# Reading a nanobody interface with a DUF982 protein

The starting design is a 117-residue nanobody set against a helix and neighbouring loop of its target, a DUF982 domain-containing protein from the Rhizobium/Agrobacterium group.

Target sequence: MPLNDVPWTLPVRIRLQCGLERTFTGAYDALDFLENEWPLRHGKRHERAVKTCRGVLNGIIPSTVAREAFVAACLEAGMPSVLAPWKGKPKTHPARPARLVAH

Starting nanobody: EVQLVESGGGLVQPGGSLRLSCAASGGISSDDIMGWFRQAPGKEREFVAAIFSDGDFTAYADSVKGRFTISADNSKNTAYLQMNSLKPEDTAVYYCAKASSYYSTDWGQGTLVTVSS

Every structure and effect described here comes from prediction, with no binding measured. Numbering runs sequentially along each chain, and all mutations are in the nanobody.

The nanobody's I33, F37, A97 and A99 gather around I60 in the target's loop, while its F47 meets target P62. In CDR2, F52 and F57 lie along the target's helix, and D54 and D56 pair with its basic side chains. CDR3 forms hydrogen bonds with target N58.

## Candidate 1: I33N/A99L

Problem: What does I33N in CDR1 do alongside A99L in CDR3?

Solution: Predicted affinity falls sharply, and no reliable pose emerges. Originally I33 touches target I60 and I61, and A99 touches target N58 and I60. Asparagine may be too polar for this greasy patch, or leucine too bulky. The starting design remains the running best.

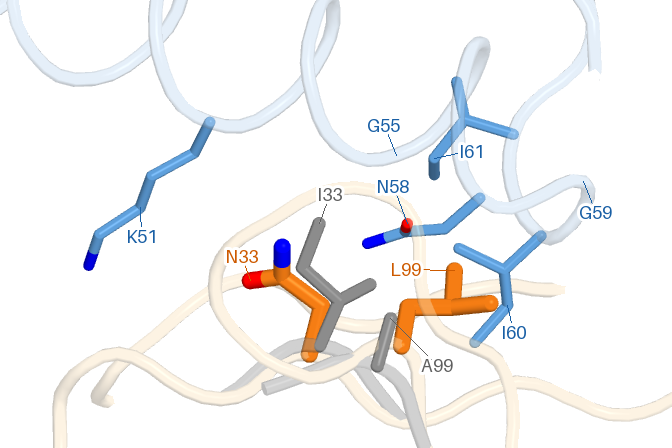
I33N/A99L overlaid on the earlier pose near target N58, I60 and I61, with old side chains gray, new ones orange and target residues blue. Dashes in these pictures mark polar contacts in a single prediction; the text counts only contacts that most of the models share.

## Candidate 2: F52L/Y103L

Problem: Does computed binding change when F52L/Y103L replaces aromatic rings in CDR2 and CDR3?

Solution: The pair is predicted to be neutral and is not kept. F52 spans target R48, K51 and T52, whereas L52 holds only K51. Y103 rests on target M1 and P2 and hydrogen-bonds to N58 through its backbone; L103 merely grazes that region. Apparently neither ring is indispensable when a hydrophobic side chain replaces it.

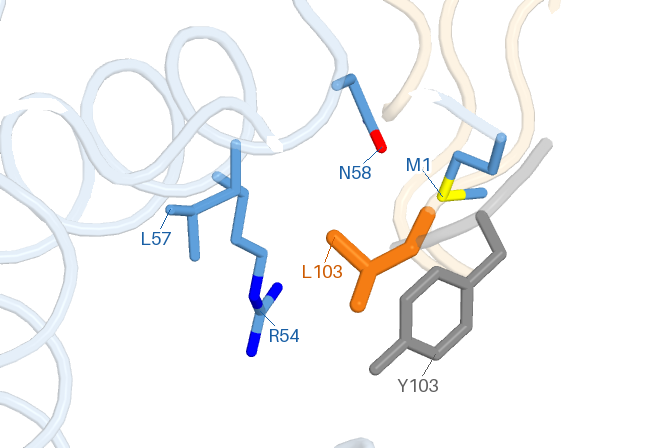
Y103L near target M1, R54, L57 and N58, with the old binder overlaid on the new pose.

## Candidate 3: S30E/F52L

Problem: What if F52L comes with S30E in CDR1?

Solution: Computed binding stays about level, so the starting design stands. S30 has no steady contact, and E30 only brushes target K51, forming no salt bridge despite their opposite charges. L52 again keeps only target K51, reinforcing the inference that leucine is adequate here.

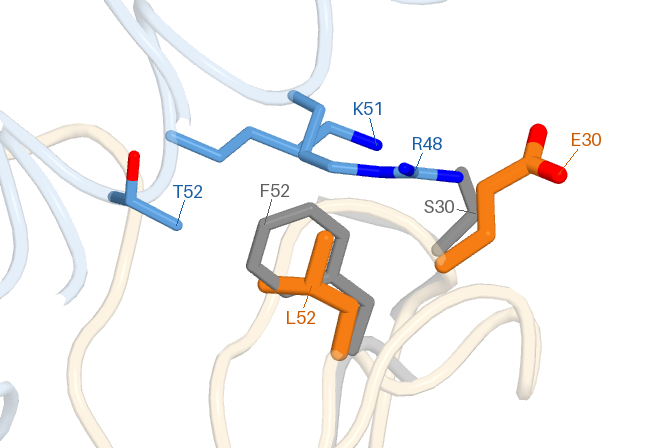
S30E/F52L beside target R48, K51 and T52.

## Candidate 4: I33V/Y103D

Problem: How does I33V fare with an acid in CDR3, Y103D?

Solution: The predicted effect is negative, and both are dropped. V33 preserves the contacts with target I60 and I61. D103, however, gives up target M1 and P2 and scarcely reaches N58, which the nanobody's A99 also loses. The aspartate is the likelier culprit, though the smaller valine may contribute.

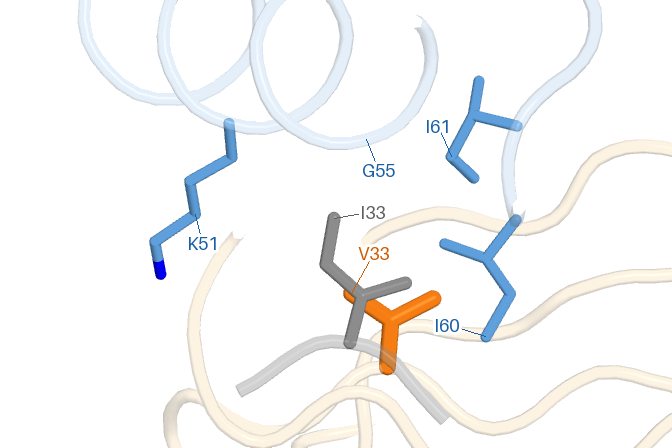
I33V beside target K51, G55, I60 and I61.

## Candidate 5: Y102D/Y103D

Problem: What follows when Y102D/Y103D makes adjacent CDR3 tyrosines acidic?

Solution: Computed binding goes down, and the candidate, which cannot be placed with confidence, is set aside. Y102 originally leans on target R54, and Y103 on target M1 and P2. An acid might seem suited to arginine, but aspartates are short, costly to shield from water and probably poor substitutes for these broad surfaces.

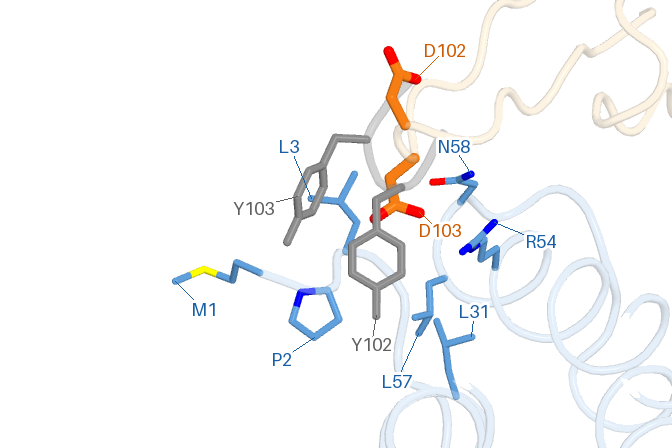
Y102D/Y103D overlaid on the earlier pose near target M1, P2, R54 and N58.

## Candidate 6: Y102R/T105L

Problem: How does CDR3 respond to Y102R/T105L?

Solution: Predicted affinity rises, making this the running best. R102 trades the tyrosine's packing against target R54 for a salt bridge with target E35, although R54's like charge is close. T105's hydrogen bond to the target N58 backbone gives way to L105 lying across N58, G59 and I60. The nanobody's A99 loses target N58. Both the new charge pair and the added hydrophobic cover could explain the gain.

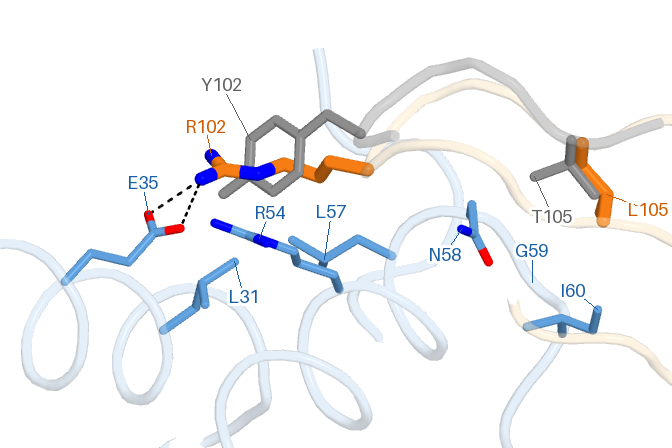
Y102R/T105L among target E35, R54, N58, G59 and I60.

## Candidate 7: F52Y/L105D

Problem: With R102 and L105 now in place, what does F52Y/L105D do?

Solution: It is predicted to be strongly deleterious, with no dependable pose, and is discarded. Tyrosine adds a hydroxyl to the ring that meets target R48, K51 and T52. Aspartate puts a charge where leucine covers target I60. Either could disrupt a largely nonpolar contact.

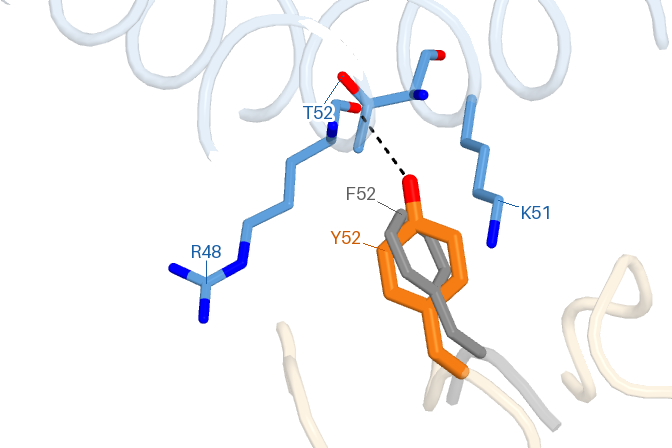
F52Y beside target R48, K51 and T52.

## Candidate 8: S104N/L105A

Problem: What comes of S104N/L105A, toward the end of CDR3?

Solution: Predicted affinity falls, leaving the running best unchanged. N104, like the serine, hardly meets target N58. A105 keeps N58 but cannot reach target G59 or I60. The nanobody's A99 regains target N58, and its R102 is no longer near target R54, yet neither compensates. This suggests that leucine's reach matters.

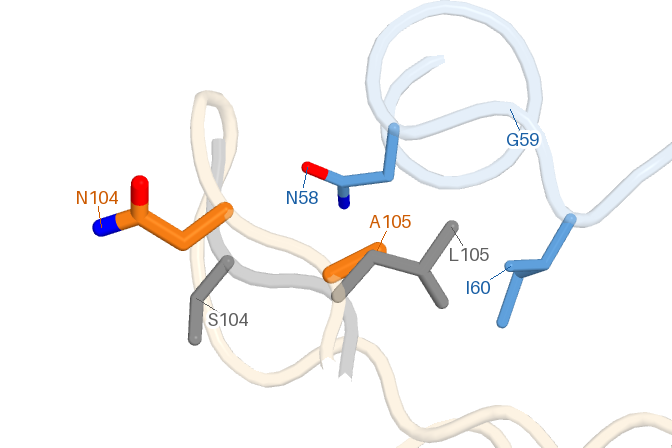
S104N/L105A beside target N58, G59 and I60.

## Candidate 9: M34I/F52Y

Problem: What happens when F52Y is paired with M34I in CDR1?

Solution: Computed binding goes down steeply, and neither is retained. Residue 34 only skims target I60, before and after. Y52 hydrogen-bonds to the backbone of target K51 and still rests against it, but loses R48 and T52. Elsewhere, A97 leaves target I60 and R102 leaves target E35 and R54. Since leucine also loses R48 and T52 without apparent cost, the hydroxyl may instead be disturbing the wider fit, though M34I could too.

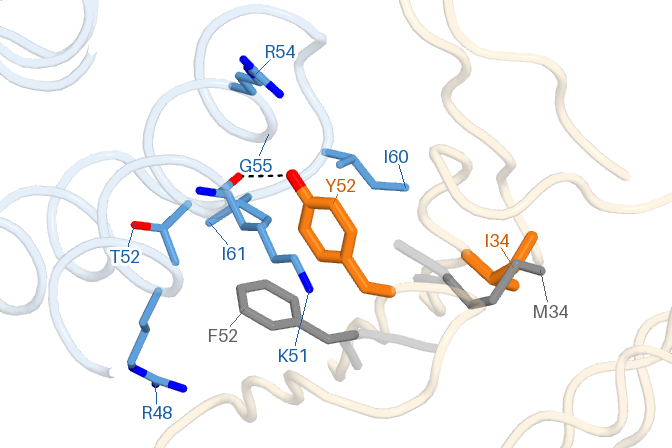
M34I/F52Y near target R48, K51, T52 and I60.

## Candidate 10: D56Y/S101N

Problem: Where does D56Y in CDR2 lead when joined by S101N in CDR3?

Solution: This pair is predicted to be deleterious and is not adopted. N101 keeps the backbone hydrogen bond to target N58. Y56 exchanges a salt bridge with target R48 for contact with target K44, and the nanobody's F52 also loses R48. An acid may suit this basic neighbourhood better than a bulky ring.

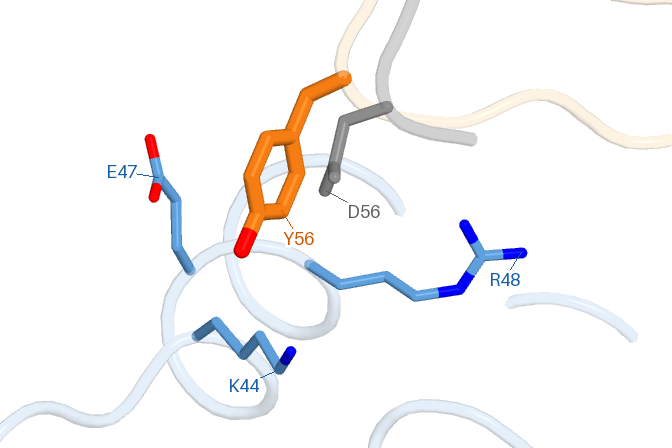
D56Y near target K44, E47 and R48.

## Candidate 11: S53G/A99L

Problem: What is the effect of S53G in CDR2 together with A99L?

Solution: The predicted effect is negative, so the running best holds. Residue 53 has no steady contact in either form. A99 sits against target I60, but L99 meets I61 instead, and the nanobody adopts a different pose. As in candidate 1, leucine may be too large for this spot.

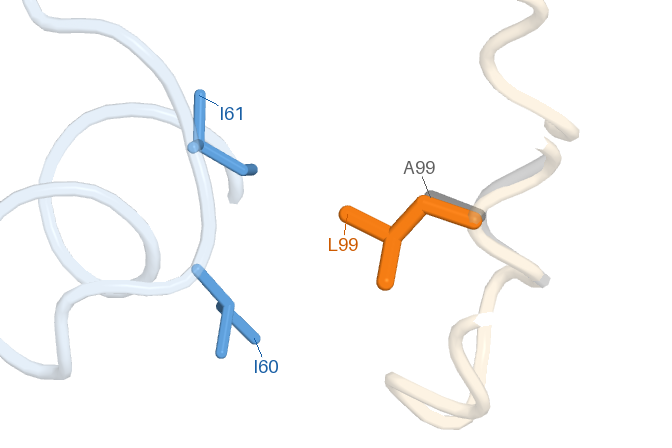
A99L near target I60 and I61, with the old binder overlaid on the new pose.

## Candidate 12: F52R/A97I

Problem: How does the interface take F52R with A97I in CDR3?

Solution: Predicted affinity drops greatly, no credible pose is found, and the pair is abandoned. Arginine brings positive charge to where F52 meets target R48 and K51, inviting repulsion. Isoleucine adds branched bulk where A97 already touches target I60. Their contributions cannot be separated.

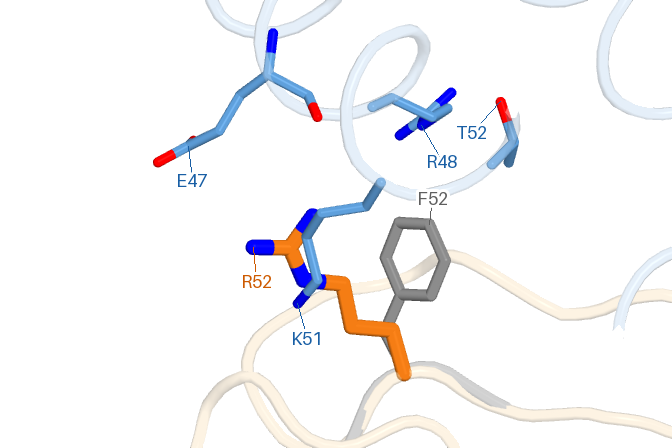
F52R overlaid on the earlier pose near target E47, R48, K51 and T52.

## Candidate 13: Y103D/L105K

Problem: What do the opposite charges of Y103D/L105K bring to CDR3?

Solution: Computed binding goes far down, and neither mutation stays. D103 loses the tyrosine's contact with target P2 and only grazes N58. K105 still touches target I60 and hydrogen-bonds to the N58 and G59 backbone, while the nanobody's F52 loses target R48. The new bonds probably do not repay the cost of putting charge in leucine's place.

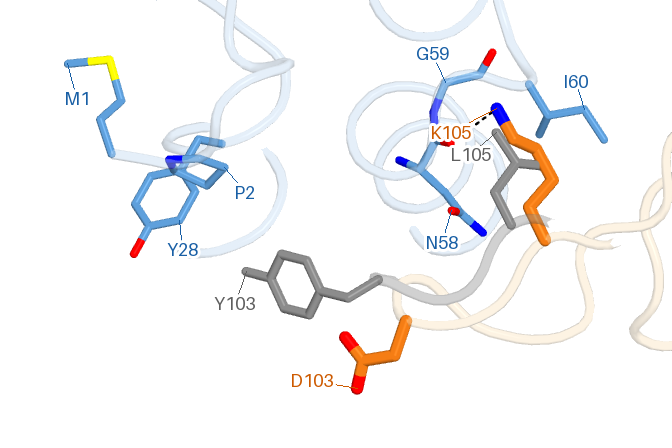
Y103D/L105K near target P2, N58, G59 and I60.

## Candidate 14: S53G/D56E

Problem: What results from S53G/D56E, both in CDR2?

Solution: The pair is predicted to be beneficial and becomes the running best. The contacts do not explain why. G53, like serine, has no steady partner, E56 only brushes target R48 where D56 forms a salt bridge, and the nanobody's D54 now sits near the like-charged target E47. Glycine might relax the loop, but it also appears in candidate 11, where predicted affinity falls, so it cannot be credited alone.

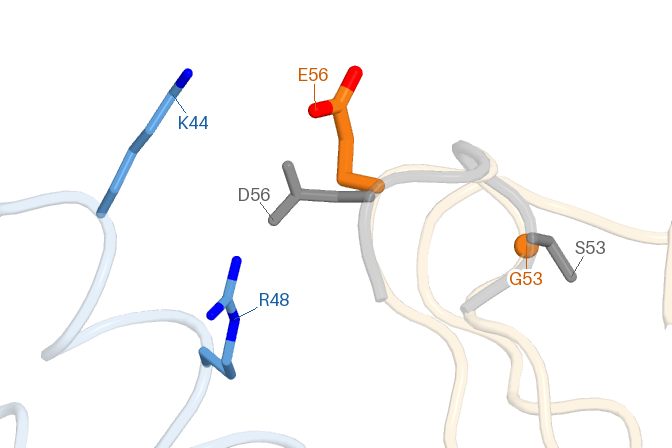
S53G/D56E near target K44 and R48.

## Candidate 15: G35S/S104R

Problem: With G53 and E56 carried forward, what does G35S/S104R do in CDR1 and CDR3?

Solution: The predicted effect is strongly negative, and the pair is dropped. The slight contacts of G35 with target I60 and of S104 with target N58 disappear. The pose shifts, parting I33 from target I60 and D54 from target K51 and E47. Added bulk at either position may disturb how the loops sit.

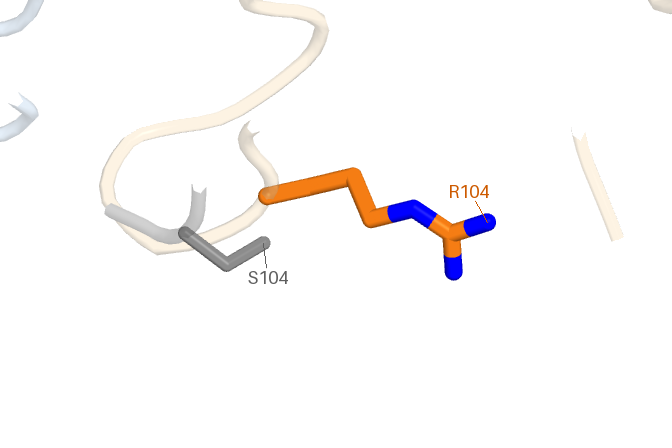
S104R, with no target residue close enough to be drawn.

## Candidate 16: S30R/L105Q

Problem: How does S30R in CDR1 combine with L105Q in CDR3?

Solution: Predicted affinity falls a long way, so the running best is unchanged. Where S30 skims target K51, R30 forms a salt bridge with target E47 and a backbone hydrogen bond to K51, though it nears that lysine's charge. The nanobody's D31 and S100 also gain polar bonds to target K51 and N58, respectively. But Q105 only hydrogen-bonds to the target N58 backbone, leaving G59 and I60. Extra polar bonds apparently cannot replace that hydrophobic cover.

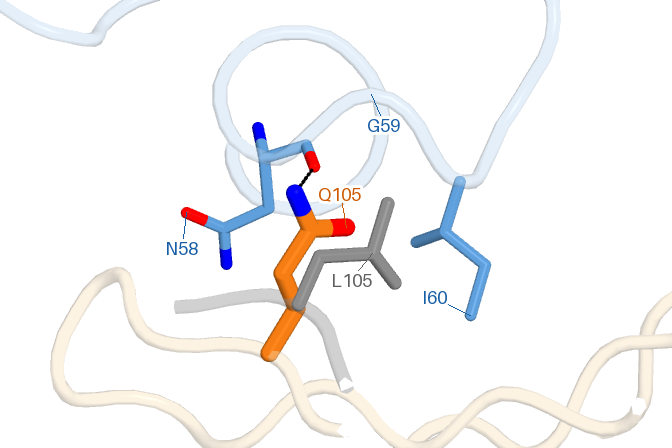
L105Q beside target N58, G59 and I60.

## What this target wants from a binder

The overall best is candidate 14, carrying S53G/D56E/Y102R/T105L. Its predicted binding is far better than the starting design's, and its interface is modelled with moderate confidence.

Final nanobody: EVQLVESGGGLVQPGGSLRLSCAASGGISSDDIMGWFRQAPGKEREFVAAIFGDGEFTAYADSVKGRFTISADNSKNTAYLQMNSLKPEDTAVYYCAKASSRYSLDWGQGTLVTVSS

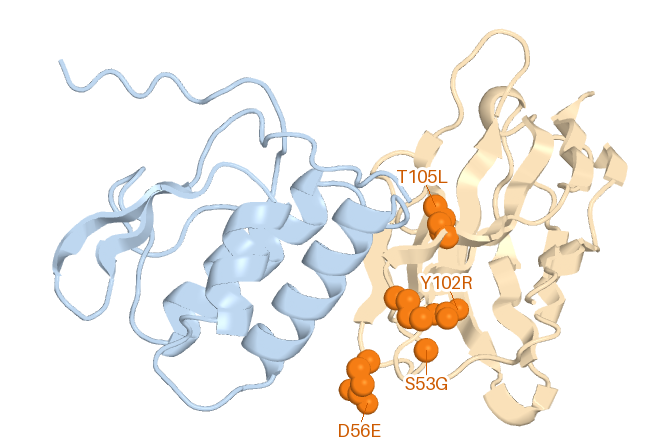
The final complex, with the target pale blue, the nanobody pale orange and side chains that differ from the start as orange spheres.

The predictions favor a hydrophobic cradle for target I60, built from the nanobody's I33, F37, small alanines at 97 and 99, and L105. Every candidate that replaces this leucine has lower computed binding. The nanobody's F47 covers target P62, and its F57 and A59 cover target V65, though these positions go untested.

Along the target's helix, the predictions favor phenylalanine or leucine at nanobody position 52, with D54 pairing with target K51. G53 with E56 is favored as a pair. R102 arrives with L105, but its salt bridge is not among the final design's main contacts.

Because mutations come in pairs, the cautions are inferences. The predictions argue against tyrosine or arginine at nanobody position 52, tyrosine at 56, aspartate at 103, extra bulk at 97 or 99, and small, polar or charged residues at 105. Above all, they favor keeping target I60 snugly covered over adding hydrogen bonds around it.